The target is phosphopantetheine adenylyltransferase from Fibrobacterota.

Target sequence: MENQSFRGAVFAGSFDPFTLGHLDVVQKASLLFDKVIVLVAENTAKRALFSTEVRVRLIKKSVESFSNVEVDTYSGLTVDYLKQKHFRYLVRGIRSGADLEWERSIAWNNQQLYPECETVFFPSDVQYLAVSSSVVRELLKYGGGIASLIPASIQEMLMKEWSLIKCSD

Starting minibinder sequence: SEERRERITRELLERLQAASYRLSPYDVLDMLFDIEVNFAVRNEESEERFERLIREAEEEIEERFRRR

Here is the predicted structure of the unmutated complex.
Amino acid sequence: MENQSFRGAVFAGSFDPFTLGHLDVVQKASLLFDKVIVLVAENTAKRALFSTEVRVRLIKKSVESFSNVEVDTYSGLTVDYLKQKHFRYLVRGIRSGADLEWERSIAWNNQQLYPECETVFFPSDVQYLAVSSSVVRELLKYGGGIASLIPASIQEMLMKEWSLIKCSD
Amino acid sequence: SEERRERITRELLERLQAASYRLSPYDVLDMLFDIEVNFAVRNEESEERFERLIREAEEEIEERFRRR
């Protein structure tokens, strides 16, 4: 039986890799929703630094302490995944005013495709304003330290996978 | 709905391109991947624009590291 009080949410991204900023969103969302799906988009696989399998593994380890958080993959429209799950909510983190304008555009377009969809925004804590996957990827490429950007539980695994990527090229 | 996806992708890429000079290259990359995550870029023209914007942002990052 569906119950109007049940609230499922999707946090979609490439997560290449998953960061402390993403973990902050998951933590906040896990307090508000009955179930949160961290959805790894396969749409970005051909451009991703880490394989889909690696990204899923890193996320699962990062979020294993949350009893109501699951990890899944999908390709195509994010809103079609929501429809398939009978979920109504997307969650996003925002870091700045420019992010908010951009995020409103994404949310508007998703709602045009799925009118029942609602996007919930979580403002980033100040400590995460400069944290993003793209910053992590560039620091990896140029030999910079990443420990302050990545969940501690996955730092060793991430560096091992990065070393394998460098060796295979 | 395929037409809607293509129109959405095109319009978002055009908006991002127009605003890119006021954004950090990291923000440009993140926003580009937001489009891909939500709507999946499938149109050849949009794909070319997408790749060009990635390349430009990465070149700016690379230049920044080269100077420091």

All structures and binding outcomes described here come from computation, and none has been measured.

The modeled complex suggests that Leu23Pro with Glu58Ser, versus the starting design, greatly loosens binding to the target. The binder's loop residue Leu23 only grazes target Ala98, while Glu58, in helix 3, lies near the like charge of target Glu138. Neither replacement keeps a steady contact, and binder Phe33 and Phe39 lose their packing against target Thr44 and Leu77, respectively. Proline may strain the loop and displace the next helix, but the two effects cannot be separated. The starting design remains the running best.

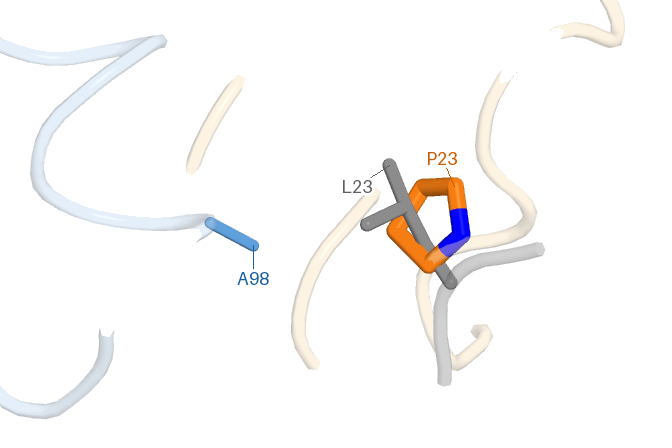
Leu23Pro near target Ala98, with the old side chain in gray, the new one in orange and the target's residues in blue. These views use one predicted model apiece and draw its polar contacts as dashes; the text counts only contacts that most of the models share.

Engineered into the running best, the Arg15Tyr substitution is predicted to preserve binding to the target. Arg15, in binder helix 1, hydrogen-bonds to target Ser105, whereas tyrosine rests against target Trp102. An aromatic contact apparently makes up for a polar one without improving on it, and the substitution is not kept.

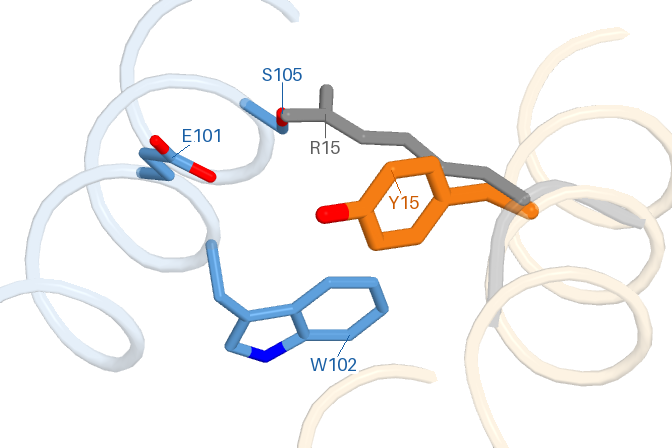
Arg15Tyr with target Glu101, Trp102 and Ser105.

Leu12Tyr together with Phe39Val in the binder is expected to lower affinity for the target sharply. In helix 1, Tyr12 retains leucine's contact with target Trp102, reaches Ile106 and Asn109, and hydrogen-bonds to Ser105. In helix 2, Phe39 lies against target Leu77, Ile106, Asn109, Asn110 and Leu113, a patch that the smaller valine hardly reaches. The binder shifts, and its Arg4 and Ile8 lose contact with target Leu113. Poor filling of the patch is a plausible cause, although the bulk of Tyr12 could contribute. Both are discarded.

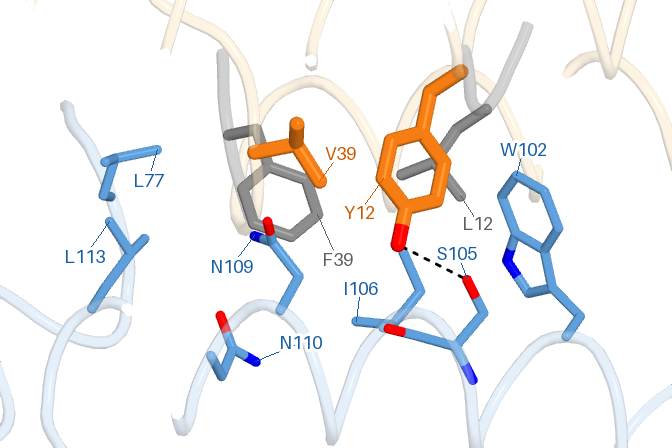
Leu12Tyr and Phe39Val with target Leu77, Trp102, Ser105, Ile106, Asn109, Asn110 and Leu113.

The Ala40Gly variant is likely to bind the target about as well as the running best. Ala40, in the loop after binder helix 2, sits against target Asn43, which glycine only brushes. Nearby backbone hydrogen bonds, from binder Val37 to target Asn43 and from binder Asn38 to target Thr78, also disappear. The contacts do not explain why these losses cost so little. Alanine stays.

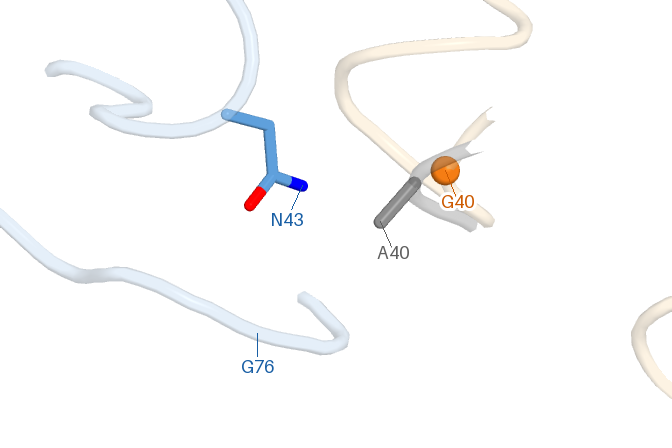
Ala40Gly beside target Asn43 and Gly76.

The complex formed by the target and the binder bearing Glu62Asp is likely about as tight as with the running best. Glu62, in helix 3, makes only glancing contact with target Tyr142. Aspartate hydrogen-bonds to that tyrosine and forms a salt bridge with target Lys141, but it also approaches the negative charge of target Glu138. Attraction and repulsion may cancel, and the running best is unchanged.

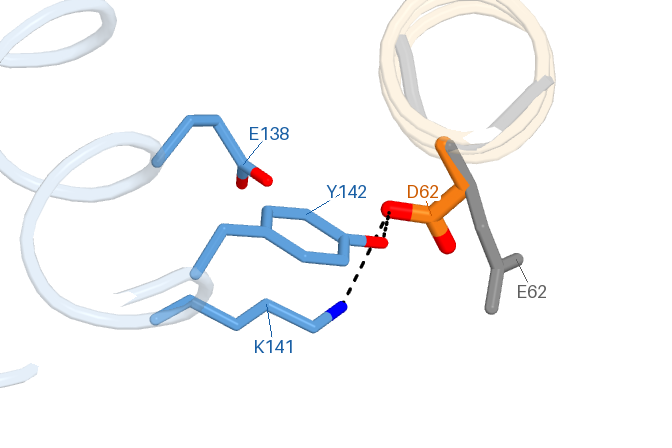
Glu62Asp with target Glu138, Lys141 and Tyr142.

The modeled complex suggests that Glu62Tyr, versus the running best, does not appreciably change binding to the target. The new ring packs against target Tyr142 where glutamate scarcely touches it. Since neither polar bonds nor aromatic packing help here, binder position 62 appears to be peripheral, and glutamate is retained.

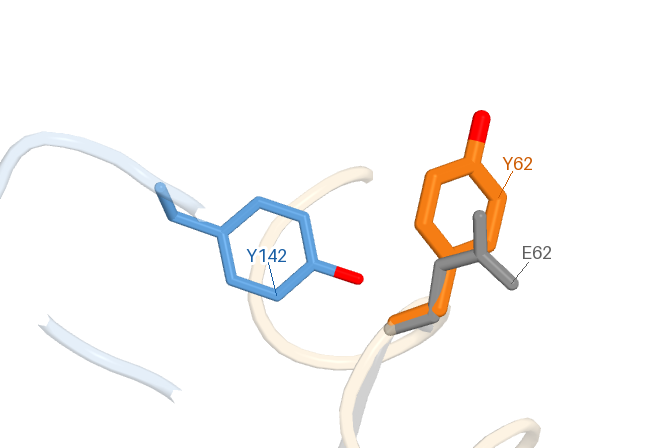
Glu62Tyr next to target Tyr142.

Introduced into the running best, Phe39Trp is predicted to maintain binding to the target. Like phenylalanine, tryptophan covers target Leu77, Ile106, Asn109 and Asn110. It gives up target Leu113 and adds a hydrogen bond to Asn110. The patch seems to accept either large aromatic side chain, and the binder keeps Phe39.

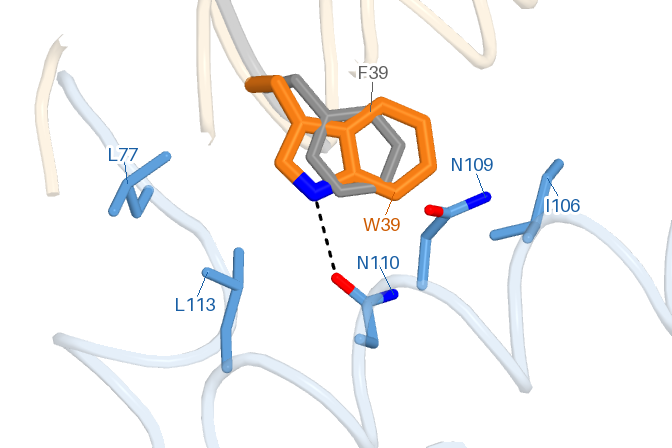
Phe39Trp against target Leu77, Ile106, Asn109, Asn110 and Leu113.

Ala40Gln in the binder is expected to leave affinity for the target intact. Glutamine adds a hydrogen bond to alanine's contact with target Asn43 and extends to Gly76, while binder Glu36 loses its salt bridge with target Arg47. With both a smaller and a larger residue tolerated, this loop position seems to depend little on its side chain. The substitution is not adopted.

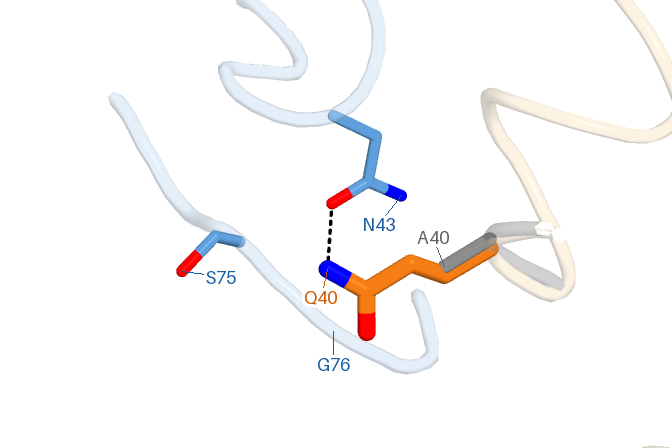
Ala40Gln with target Asn43, Ser75 and Gly76.

The Tyr26Asn variant is likely to bind the target more avidly than the running best. Tyr26, in binder helix 2, lies across target Ser134, Val135 and Glu138, and its backbone hydrogen-bonds to Ser134. Asparagine keeps that bond and the Val135 contact, and hydrogen-bonds to Glu138. Binder Arg64 also gains a salt bridge with Glu138. A compact amide probably suits this carboxylate better than a bulky ring does, and may leave room for the arginine to approach. This design becomes the running best.

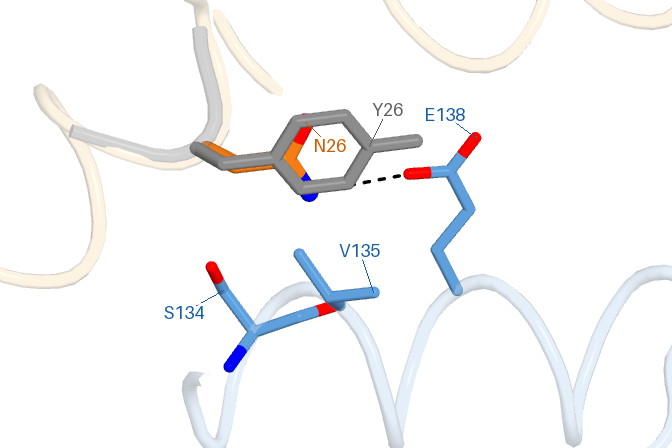
Tyr26Asn with target Ser134, Val135 and Glu138.

The complex of the target with the binder bearing Asp30Glu is likely no different in strength from that with the running best. Asp30, in helix 2, hydrogen-bonds to target Ser132 and to both the side chain and backbone of Ser134. The longer glutamate keeps the bonds to Ser134 but merely rests against Ser132. Either carboxylate appears able to serve as an acceptor here, and aspartate stays.

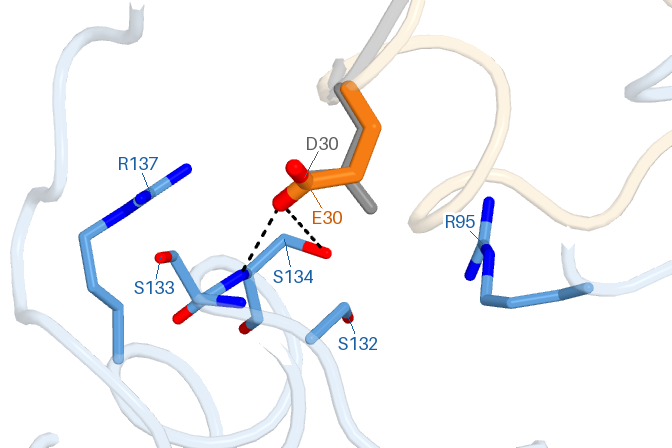
Asp30Glu with target Arg95, Ser132, Ser133, Ser134 and Arg137.

The modeled complex suggests that Ile35Arg with Glu51Gln, versus the running best, loosens binding to the target considerably. Ile35, in binder helix 2, packs against target Trp102, whereas arginine finds no stable partner. Glu51, in helix 3, forms a salt bridge with target Arg47, which neutral glutamine only skims, and binder Phe33 also parts from that arginine. A hydrophobic contact and a charge pair vanish together, so either or both could account for the decline. Neither substitution is carried forward.

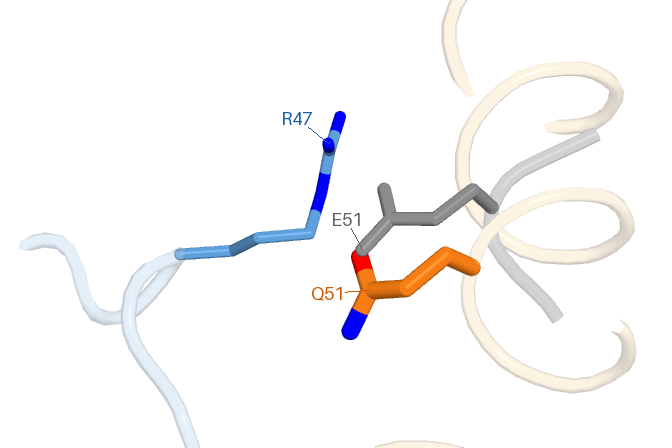
Glu51Gln near target Arg47.

Built into the running best, Asp34Tyr is predicted to loosen binding to the target. Asp34, in binder helix 2, forms a salt bridge with target Arg92 and a hydrogen bond with Trp102, despite lying close to the acidic Glu103. Tyrosine hydrogen-bonds to Arg92 and packs against it, Glu103 and Ile106, but loses both the charge pairing and the bond to Trp102. Those interactions seem to be worth more than added packing and relief from repulsion, and Asp34 is retained.

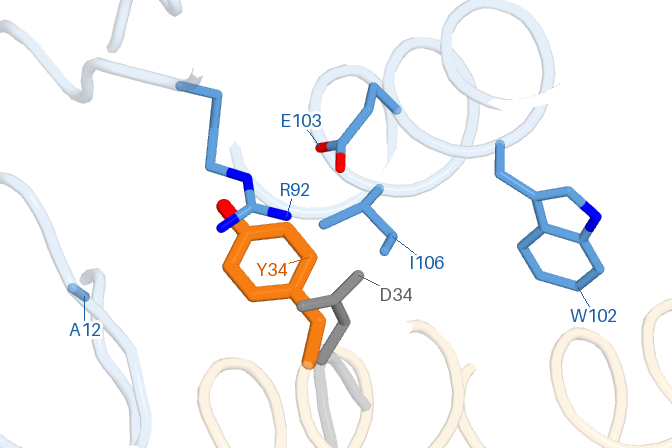
Asp34Tyr among target Ala12, Arg92, Trp102, Glu103 and Ile106.

Phe39Asp in the binder is expected to lower affinity for the target greatly. Of the patch that phenylalanine covers, aspartate only grazes target Leu77. Binder Ile8 loses target Leu113, and the backbone bond between binder Asn38 and target Thr78 is gone. A short, charged side chain is presumably a poor match for leucine and isoleucine surfaces. Together with the tryptophan and valine designs, this points to a need for a large, nonpolar group, and Phe39 stays.

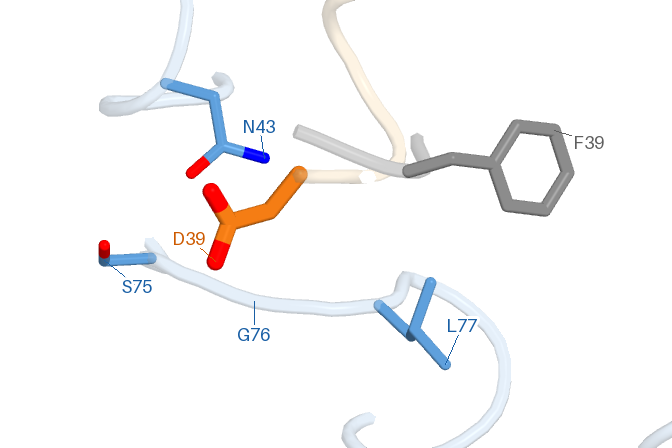
Phe39Asp with target Asn43, Ser75, Gly76 and Leu77, the old binder laid onto the new pose.

The Arg15Lys variant is likely to bind the target about as tightly as the running best. Lysine preserves both the positive charge and the hydrogen bond to target Ser105. As with tyrosine, the result suggests that the binder has no particular need for arginine here. The running best is unchanged.

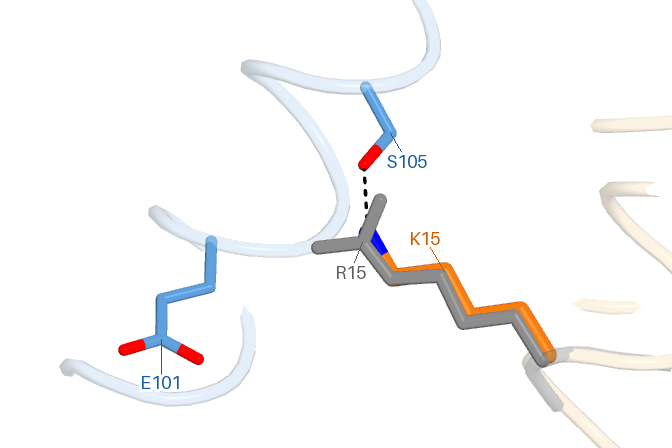
Arg15Lys beside target Glu101 and Ser105.

The complex formed by the target and the binder bearing Phe33Thr and Asn38Phe is likely far looser than with the running best. The variant cannot be placed reliably on the target, so its contacts are unknown. In the running best, Phe33 of helix 2 lies against target Thr44 and Arg47. Asn38 pairs backbone to backbone with target Thr78, touches Ile106 and hydrogen-bonds to Asn110. Threonine would offer less surface, and phenylalanine might crowd a polar site, but neither can be blamed alone. Both are dropped.

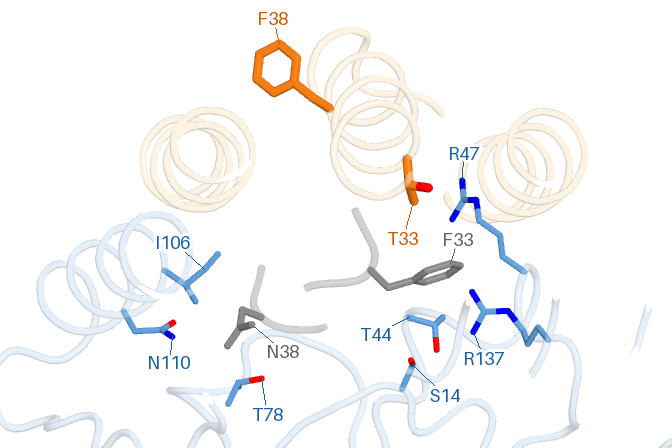
Asn38Phe and Phe33Thr, with the variant laid onto the earlier design's pose, near target Ser14, Thr44, Arg47, Thr78, Ile106, Asn110 and Arg137.

The modeled complex suggests that Arg15Met with Phe65Trp, versus the running best, tightens binding to the target. Methionine exchanges the hydrogen bond to target Ser105 for packing against Ser105 and Trp102. In binder helix 3, Phe65 contacts only target Tyr142 at this stage, whereas tryptophan also covers Leu139 and Glu138 and hydrogen-bonds to the latter. An indole, with its broad face and NH donor, plausibly suits this mixed surface, although neither substitution is tested alone. The design with both becomes the running best.

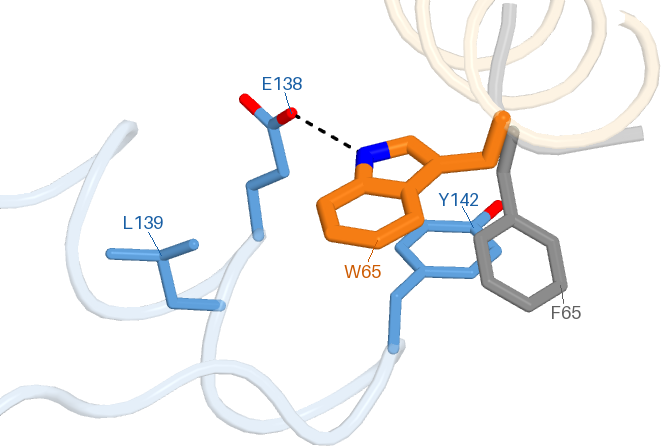
Phe65Trp with target Glu138, Leu139 and Tyr142.

Engineered into the running best, Ile61Tyr is predicted to loosen binding to the target severely. Ile61, in binder helix 3, rests on target Glu138, and tyrosine extends that contact to Tyr142. However, binder Asn26 loses its hydrogen bond to Glu138, Arg64 loses its salt bridge there, and Asp30 loses its bond to the backbone of target Ser134 while pairing with target Arg95. The larger ring probably crowds the polar network around Glu138. Isoleucine is kept.

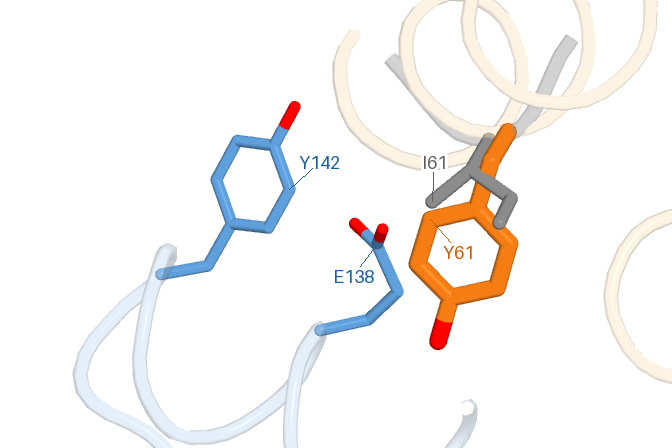
Ile61Tyr against target Glu138 and Tyr142.

Asp30Glu combined with Met31Arg in the binder is expected to leave affinity for the target essentially intact. Glu30 again bonds to target Ser134 and rests against Ser132. Arg31, in helix 2, keeps methionine's packing on target Trp102 and adds a salt bridge with Asp99 and a hydrogen bond to the backbone of Ala98. These bonds bring no evident gain, perhaps because water competes well for the same groups. Neither substitution is adopted.

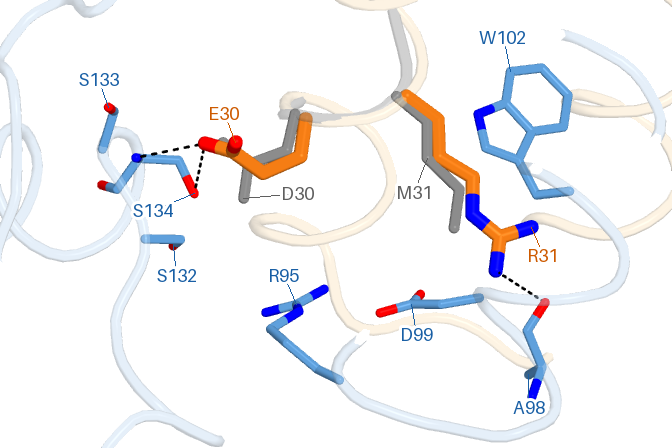
Asp30Glu and Met31Arg with target Arg95, Ala98, Asp99, Trp102, Ser132, Ser133 and Ser134.

The Glu36Thr variant is likely to bind the target much less avidly than the running best, and it yields no dependable bound structure. Glu36, in binder helix 2, packs against target Asn43 and Thr44, hydrogen-bonds to Asn43 through its backbone and forms a salt bridge with Arg47. That bridge is lost without penalty in the Ala40Gln design, so charge alone may not explain the result. Short, β-branched threonine could also disturb the packing or the local backbone. Glu36 is retained.

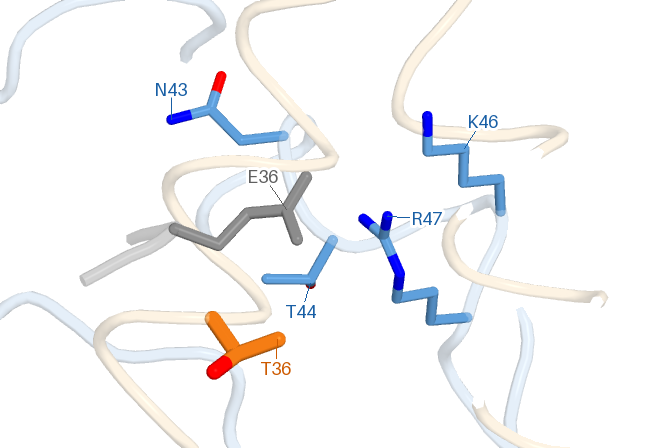
Glu36Thr, with the variant laid onto the earlier design's pose, near target Asn43, Thr44, Lys46 and Arg47.

The best design overall carries Arg15Met, Tyr26Asn and Phe65Trp. Its interface is modeled with confidence, and it is predicted to bind more tightly than the starting design.

Final minibinder sequence: SEERRERITRELLEMLQAASYRLSPNDVLDMLFDIEVNFAVRNEESEERFERLIREAEEEIEERWRRR

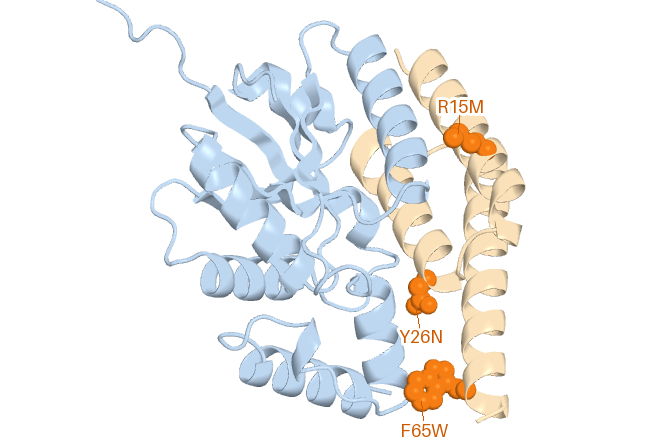
The whole final complex, with the target in pale blue, the binder in pale orange and the side chains that differ from the start as orange spheres.

The predictions favor a binder anchored by helix 2. Position 39 needs a large aromatic side chain, phenylalanine or tryptophan, over target Leu77 and Ile106. Position 34 favors aspartate facing target Arg92 and Trp102, position 36 favors glutamate beside target Asn43 and Arg47, and position 30 takes either acid at target Ser134. Binder Val37 and Asn38 supply backbone bonds to the target, while Leu12, Met15, Leu16, Met31 and Ile35 gather around target Trp102. Phe33, Ile35, Asn38 and Glu51 are prudent to keep, although they are changed only in pairs.

Around target Glu138, the predictions favor compact asparagine at binder position 26, isoleucine at 61 and room for Arg64 to form its salt bridge. Tryptophan at 65 is favored in company with methionine at 15. Binder positions 15, 40 and 62 tolerate varied side chains, and extra contacts there do not by themselves promise a gain. The choices to avoid are aspartate at 39, threonine at 36 and tyrosine at 34 or 61, and, on the weaker evidence of paired substitutions, valine at 39 and proline at 23.